Side-chain replacements in a minibinder to a SnoaL-like protein

The target is a SnoaL-like protein from Actinomycetes.

Target sequence: MREKLAVVDPQAAPLAGAAAPQTAFTAGQAGDAGCDRCVAELTVAGEEFDRAFAERDYDKFISFFINENATGLGADGTVGMNRDAWGRILREYFDEPTWTLHVTPIKSVVQNCVSGQILEVVRFDSADTTITFVHVTCWLRDHDRWRVVLQTEAGPLQDTEALLAQVAAQQEAAIR

Starting binder sequence: MFFFRPLFNVFFPGATEETLEEFLKLARKVRLGELDSEETREEARRLFGDNPEKFKKALRILDEIRQ

Modelled complex:
Amino acid sequence: MREKLAVVDPQAAPLAGAAAPQTAFTAGQAGDAGCDRCVAELTVAGEEFDRAFAERDYDKFISFFINENATGLGADGTVGMNRDAWGRILREYFDEPTWTLHVTPIKSVVQNCVSGQILEVVRFDSADTTITFVHVTCWLRDHDRWRVVLQTEAGPLQDTEALLAQVAAQQEAAIR
Amino acid sequence: MFFFRPLFNVFFPGATEETLEEFLKLARKVRLGELDSEETREEARRLFGDNPEKFKKALRILDEIRQ
């Protein structure tokens, strides 16, 4: 199968998420009890990751990254630094007491219990400033742990109230 | 949490939107290797030279971005 992947032009793909092997995607999502467990485990890992940041637990937060080459891409096109360089900047953020983080989950998905993605609305509050964006993390399962390989985001968002209301409505419907 | 804009609001309280945008442009140039250390220091001084604490913080951030 590797020879077919080498020939495929990624720019010819018509739609994100509509890739040719729909069967594998559907099987990975549609009621495999192993996949349900993996999605639940990823969701918990994502919550712990967000909590570590919100609580300024530097060692725990940085431990989620798979290795020193884990990276980020900012909405402004800034390519993130390696884990250690970014981590030194992050320590200064964690020393600043004036900000809080609020996270509203949107979605968690896994593929074959090997990779996954988490989408969240993130609101960053400081003194007199509020900034909101969609944060995406990409994860790999590394032995018995989910680890972050990439963070990226879209924003800042200009009209978040409709999005947050839609997310809340979807979460309310899922409970019923 | 890799985008720098919200975190710069925390590092540079009271800075104008325009100043933070200029600092983001400066950071990008440093990351791309377009400025040497002296050029970087001069630009940081232009943006934050009137505040020793912000100036020192700007230089630390830019040093990390260079790596």
């Amino acid at each position: 199968m590797r020879e077919k992947l080498a020939v495929v032009d990624p720019q010819a793909a018509p739609l994100a998420g509509a890739a040719a092997p729909q069967t594998a995607f559907t099987a990975g999502q549609a009621g495999d009890a192993g996949c349900d467990r993996c999605v639940a485990e990823l969701t918990v890992a994502g919550e712990e990751f967000d909590r570590a940041f919100a609580e300024r637990d530097y060692d725990k937060f940085i431990s989620f990254f798979i290795n020193e080459n884990a990276t980020g891409l900012g909405a402004d096109g800034t390519v993130g630094m390696n884990r250690d360089a970014w981590g030194r900047i992050l320590r200064e953020y964690f020393d600043e007491p004036t900000w809080t983080l609020h996270v509203t989950p949107i979605k968690s998905v896994v593929q074959n219990c090997v990779s996954g993605q988490i989408l969240e609305v993130v609101r960053f509050d400081s003194a007199d400033t509020t900034i909101t964006f969609v944060h995406v993390t990409c994860w790999l399962r590394d032995h018995d742990r989910w680890r972050v390989v990439l963070q990226t985001e879209a924003g800042p968002l200009q009209d978040t109230e409709a999005l947050l209301a839609q997310v809340a409505a979807q979460q309310e419907a899922a409970i019923r | 949490m890799f985008f720098f804009r919200p975190l710069f609001n925390v590092f540079f309280p009271g800075a104008t939107e325009e100043t933070l945008e200029e600092f983001l442009k400066l950071a990008r140039k440093v990351r791309l290797g377009e400025l040497d250390s002296e050029e970087t220091r001069e630009e940081a001084r232009r943006l934050f030279g009137d505040n020793p604490e912000k100036f020192k913080k700007a230089l630390r951030i830019l040093d990390e971005i260079r790596q």

All structures here are computed models of the complex, and all outcomes are predictions rather than measurements.

The first trial is p.Pro6Gln/p.Leu7Ile/p.Ile65Val. Binder Pro6 rests against target Phe124, Ile131 and Phe133, Leu7 against target Tyr93, and Ile65 against target Met81. The combination is expected to reduce affinity and is discarded. No reliable pose emerges. Polar glutamine may suit proline's hydrophobic surroundings poorly, but the three effects cannot be separated.

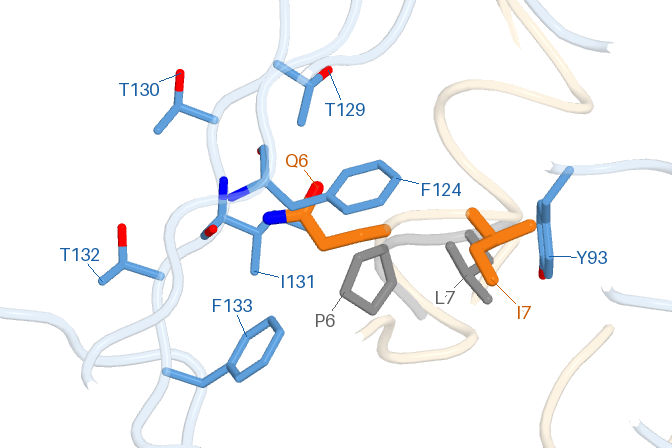
Binder p.Pro6Gln and p.Leu7Ile, overlaid on the parent pose near target Tyr93, Phe124, Ile131 and Phe133, with old side chains gray, new ones orange and target residues blue. These views use one predicted model apiece and draw its polar contacts as dashes; only those that persist from model to model count as bonds in the text.

Trial 2, p.Phe3Gly, removes a binder ring that lies against target Phe133 and Glu153. Affinity is expected to stay about the same, and the parent sequence stands. Gly3 makes a backbone hydrogen bond to Glu153, which may offset the lost packing.

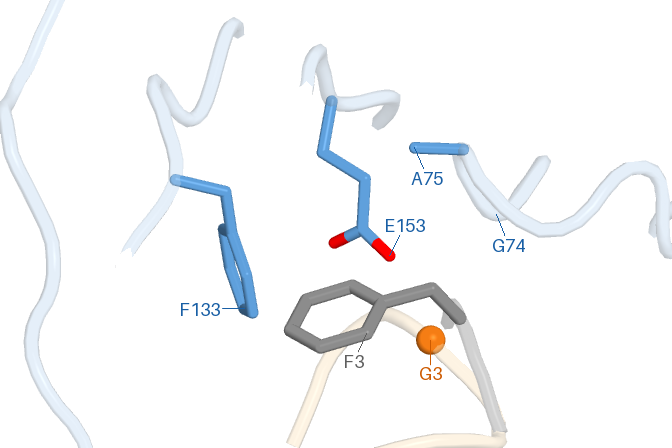
Binder p.Phe3Gly beside target Phe133 and Glu153.

In trial 3, p.Phe11Trp enlarges a ring in the binder's first helix that contacts target Ile89, Glu92 and Tyr93. A reduction in affinity is expected, so phenylalanine stays. The variant cannot be placed with confidence, perhaps because the indole is too bulky for this part of the target helix.

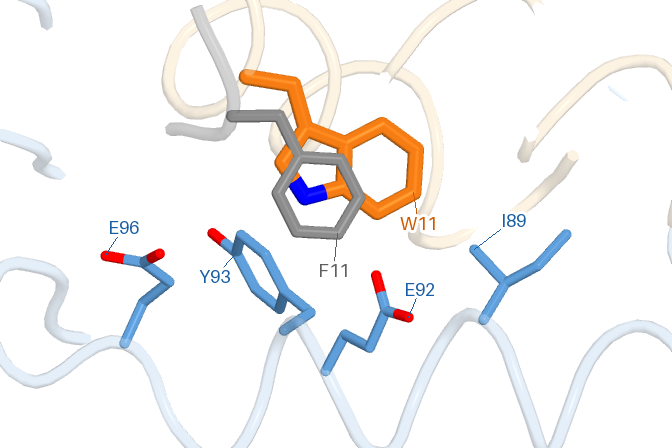
Binder p.Phe11Trp beside target Ile89, Glu92, Tyr93 and Glu96.

Trial 4 is p.Arg31Ser, in the binder's second helix, where arginine only grazes target Val79, Gly80 and Met81. This replacement is expected to enhance affinity greatly, and the variant becomes the parent sequence. Ser31 fits against target Thr78 and Val79 and hydrogen-bonds to the Val79 backbone. Binder Arg28 gives up a hydrogen bond to target Asp76 but gains packing on Gly77 and Thr78. A short polar side chain probably lets the helix settle against this strand while satisfying an exposed backbone group.

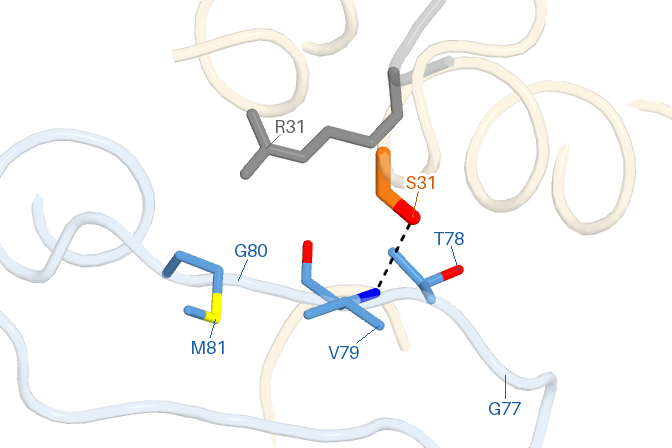
Binder p.Arg31Ser beside target Thr78, Val79, Gly80 and Met81.

Trial 5 introduces p.Phe11Leu. In the new parent sequence, the ring touches target Ile89, Glu92, Tyr93 and Glu96. Leucine is expected to reduce affinity and is not kept. It reaches only Glu92, and binder Met1 also slips away from target Phe53 and His135. Hydrophobicity alone seems insufficient without the ring's broad face.

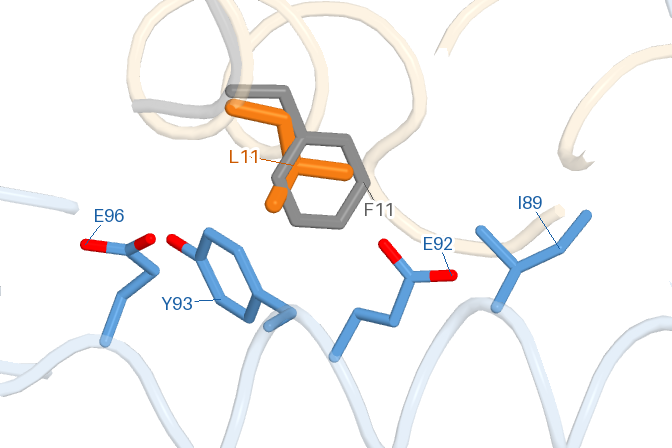
Binder p.Phe11Leu beside target Ile89, Glu92, Tyr93 and Glu96.

Trial 6 combines p.Met1Asp/p.Phe2Leu/p.Phe11His. Binder Met1 touches target Phe53 and His135, Phe2 touches target Gly72, Gly80, Trp86 and Gln151, and Phe11 lies along the target helix. Together they are expected to reduce affinity sharply, and none is retained. The model finds no convincing pose. Putting a charge in a partly aromatic site while replacing two phenyl rings could disturb several anchors at once.

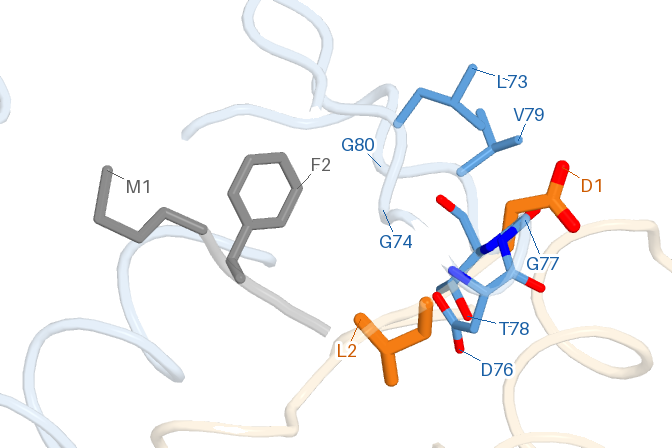
Binder p.Met1Asp and p.Phe2Leu, overlaid on the parent pose near target Leu73, Gly74, Val79 and Gly80.

In trial 7, p.Met1Phe/p.Phe11Leu/p.Ser31Lys alters the same binder Met1 and Phe11 contacts, along with the serine bonded to target Val79. Affinity is expected to fall steeply, leaving the parent sequence in place. The binding geometry is uncertain. Leu11 is already unfavorable alone, and lysine restores a long cation at position 31, though its share of the loss is unknown.

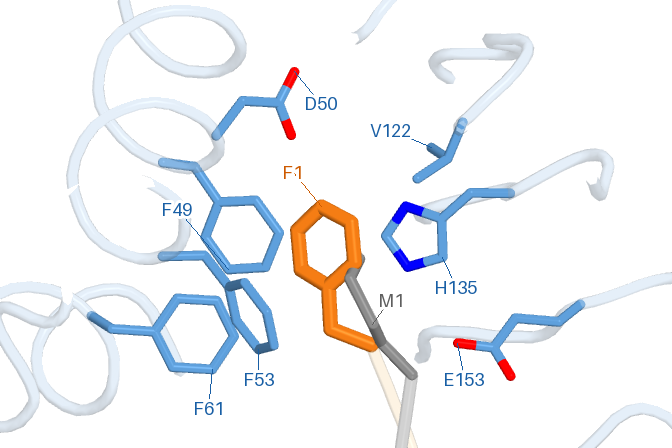
Binder p.Met1Phe near target Phe53, Val122, His135 and Glu153.

Trial 8 is p.Phe2Ile/p.Val10Ala/p.Leu32Ile. Binder Phe2 spans target Gly72, Gly80, Trp86 and Gln151, Val10 meets target Tyr93, Glu96 and Trp99, and Leu32 meets target Val79. The set is expected to reduce affinity and is dropped. Ile2 loses both glycines and Ala10 loses Trp99, while Ile32 keeps Val79. The smaller side chains probably leave gaps that a new contact between binder Arg5 and target Pro156 cannot make up for.

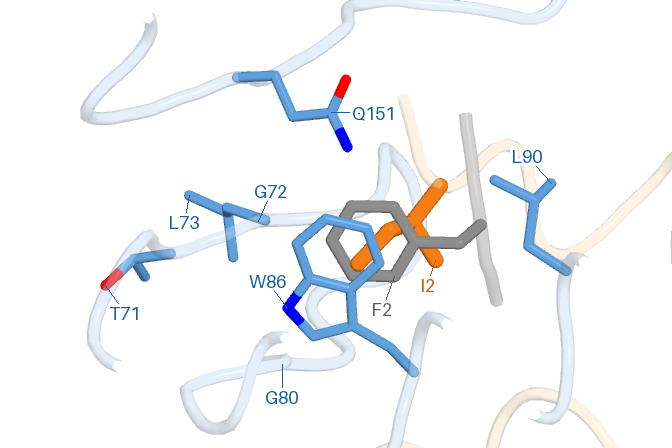
Binder p.Phe2Ile near target Gly72, Gly80, Trp86 and Gln151.

With p.Phe11Ile, trial 9 exchanges the ring lying on target Ile89, Glu92, Tyr93 and Glu96 for a β-branched side chain. A large reduction in affinity is expected, and phenylalanine remains. Ile11 retains only Glu92. Binder Val10 also loses target Tyr93, and binder Lys57 loses its salt bridge to target Glu96, suggesting that the ring helps seat neighboring contacts.

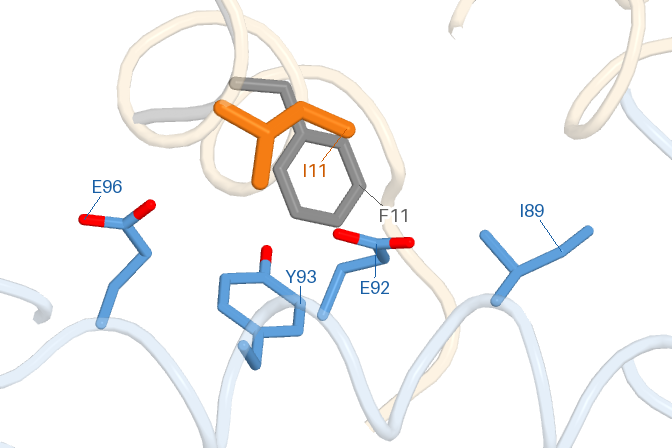
Binder p.Phe11Ile beside target Ile89, Glu92, Tyr93 and Glu96.

Trial 10, p.Ser31Ile, replaces the binder serine that contacts target Thr78 and hydrogen-bonds to Val79. It is expected to reduce affinity greatly and is set aside. No dependable pose results. Isoleucine has no hydroxyl and, like arginine and lysine, may be too large for a close approach to the strand.

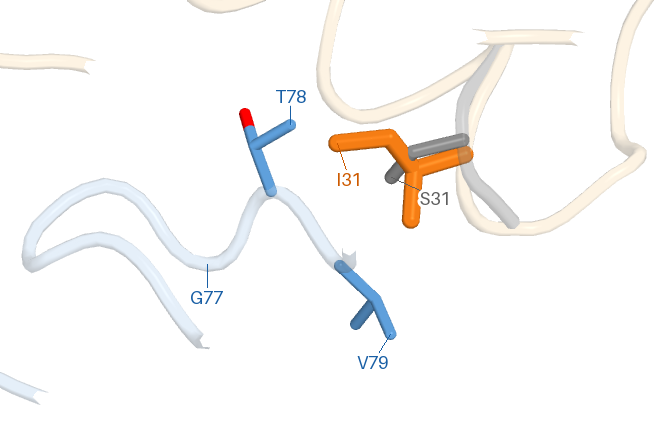
Binder p.Ser31Ile, overlaid on the parent pose beside target Gly77, Thr78 and Val79.

Trial 11 brings together p.Met1Gly/p.Leu7Ile/p.Glu64Asp. Binder Met1 touches target Phe53 and His135, and Leu7 touches target Leu90 and Tyr93. Binder Glu64 meets target Ala85 and Ile89 and forms a salt bridge with Arg88. The trio is expected to enhance affinity, and all three enter the parent sequence. Gly1 makes backbone hydrogen bonds to target Gln151 and Glu153, Ile7 keeps Tyr93, and Asp64 keeps Ile89 and the salt bridge. Binder Phe3 also gains a backbone hydrogen bond to Glu153. A flexible terminus may pair more easily with the target strand, although no single replacement can be credited.

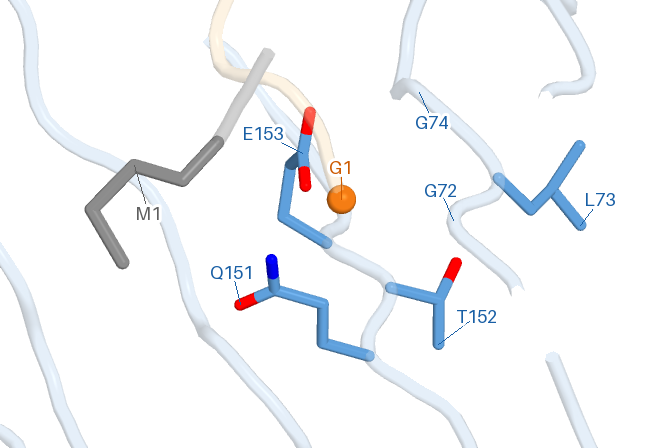
Binder p.Met1Gly near target Gln151, Thr152 and Glu153, with the old binder overlaid on the new pose.

Trial 12 is p.Asn9Glu/p.Leu24Ala/p.Ala27Met. Binder Asn9 lightly brushes target Thr129 and Ile131, Leu24 rests on target Asp76, and Ala27 scarcely reaches target Thr78. These replacements are expected to reduce affinity substantially and are not adopted. The variant has no trustworthy pose, and such sparse original contacts do not explain the size of the loss.

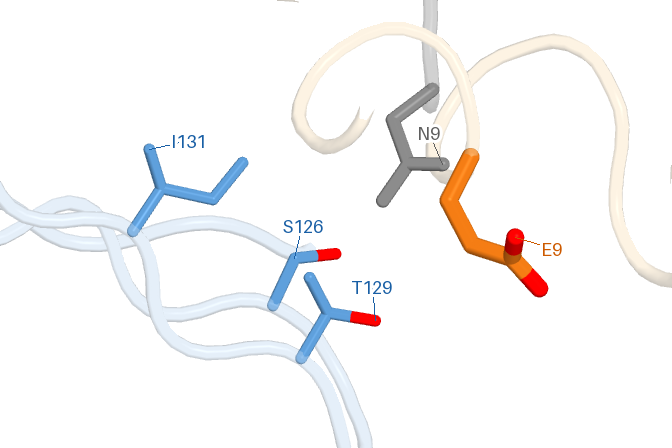
Binder p.Asn9Glu near target Ser126, Thr129 and Ile131.

In trial 13, the replacements are p.Phe3Tyr/p.Leu24Met/p.Arg28Gln. Binder Phe3 now sits among target Val122, Phe124, Phe133, His135 and Glu153, Leu24 touches target Asp76, and Arg28 lies along target Gly77 and Thr78. Much lower affinity is expected, so the parent sequence is unchanged. Tyr3 loses Phe133, while Met24 keeps Asp76. Gln28 leaves Thr78 and hydrogen-bonds to the Asp76 backbone. A hydroxyl in a largely nonpolar site and a looser hold on the strand may both contribute.

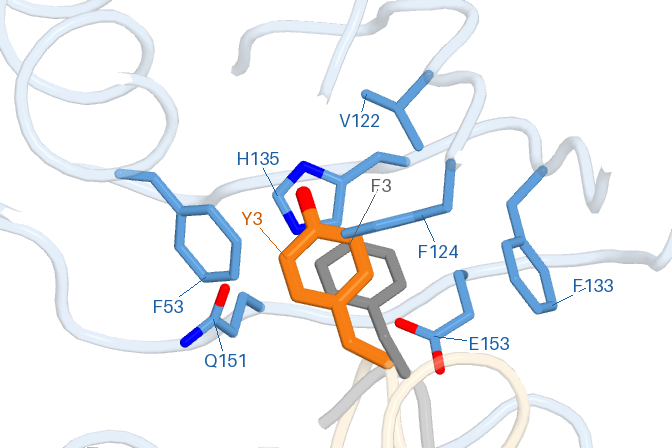
Binder p.Phe3Tyr among target Val122, Phe124, Phe133, His135 and Glu153.

Trial 14, p.Phe3Leu/p.Arg28Lys/p.Ile61His, changes the same binder Phe3 and Arg28 contacts, plus an isoleucine that just reaches target Ile89. It is expected to reduce affinity and is not carried forward. Lys28 preserves arginine's contacts, and His61 meets target Glu92. Leu3 touches only target Phe53 and Phe124 and lacks the hydrogen bond to Glu153. That bond's loss may matter, since the tolerated Gly3 forms it, but Tyr3 shows that it does not guarantee a favorable prediction.

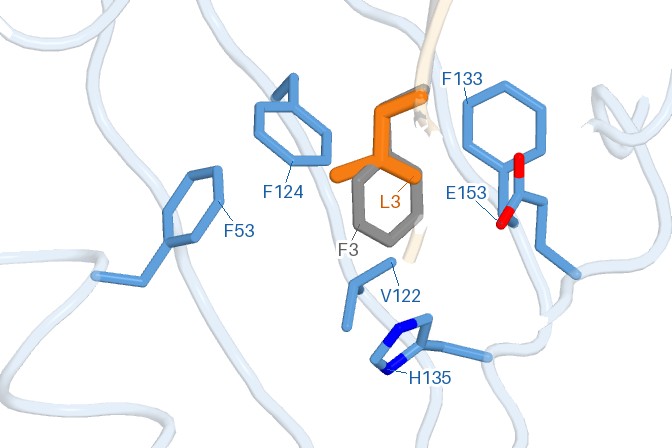
Binder p.Phe3Leu near target Phe53, Phe124, Phe133 and Glu153.

Trial 15 is p.Phe11Lys, at the binder ring now contacting target Glu92, Tyr93 and Glu96. Lysine is expected to reduce affinity severely and is rejected. No confident placement is found. Despite the two nearby glutamates, a flexible cation apparently cannot stand in for a flat ring against Tyr93.

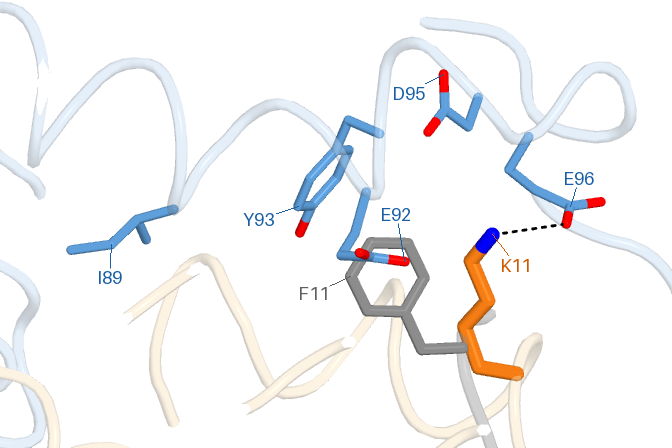
Binder p.Phe11Lys near target Glu92, Tyr93 and Glu96.

The best design overall comes from trial 11 and carries p.Met1Gly/p.Leu7Ile/p.Arg31Ser/p.Glu64Asp. Its interface is modeled with confidence, and its affinity is expected to be greatly enhanced over the starting binder's.

Final binder sequence: GFFFRPIFNVFFPGATEETLEEFLKLARKVSLGELDSEETREEARRLFGDNPEKFKKALRILDDIRQ

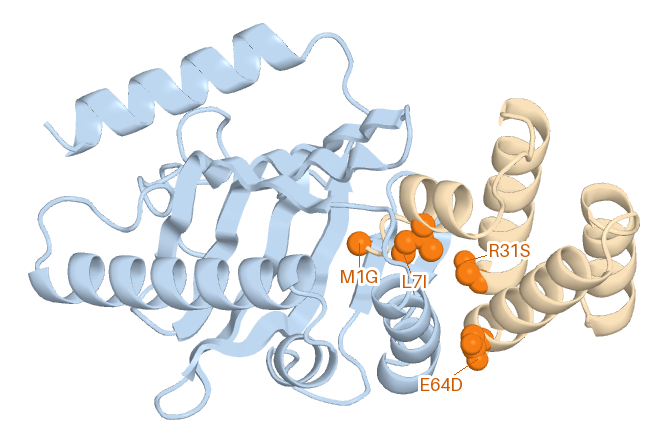
The final complex, with the target pale blue, the binder pale orange and the side chains that differ from the start as orange spheres.

For this target, the predictions most clearly favor two binder residues. Position 31 suits a small hydrogen-bonding serine against the target's Val79 backbone, rather than a long cation or a bulky hydrophobe. Position 11 suits phenylalanine against target Tyr93, with larger, aliphatic and charged alternatives all faring worse.

On evidence mostly from combined replacements, the predictions also favor a binder terminus that hydrogen-bonds to target Gln151 and Glu153, as Gly1 does, and nonpolar packing from binder Phe2, Pro6, Ile7 and Val10. Binder Phe3 fills an aromatic site, although glycine is tolerated there in the starting sequence. At the edges, the preferred model keeps binder Arg28 along target Thr78, pairs binder Lys57 and Arg60 with the target's Glu92 and Glu96 patch, and sets acidic Asp64 against target Arg88. The changes to avoid are those that crowd the target strand around Val79, add polarity to the nonpolar contacts, or shrink several packing residues together.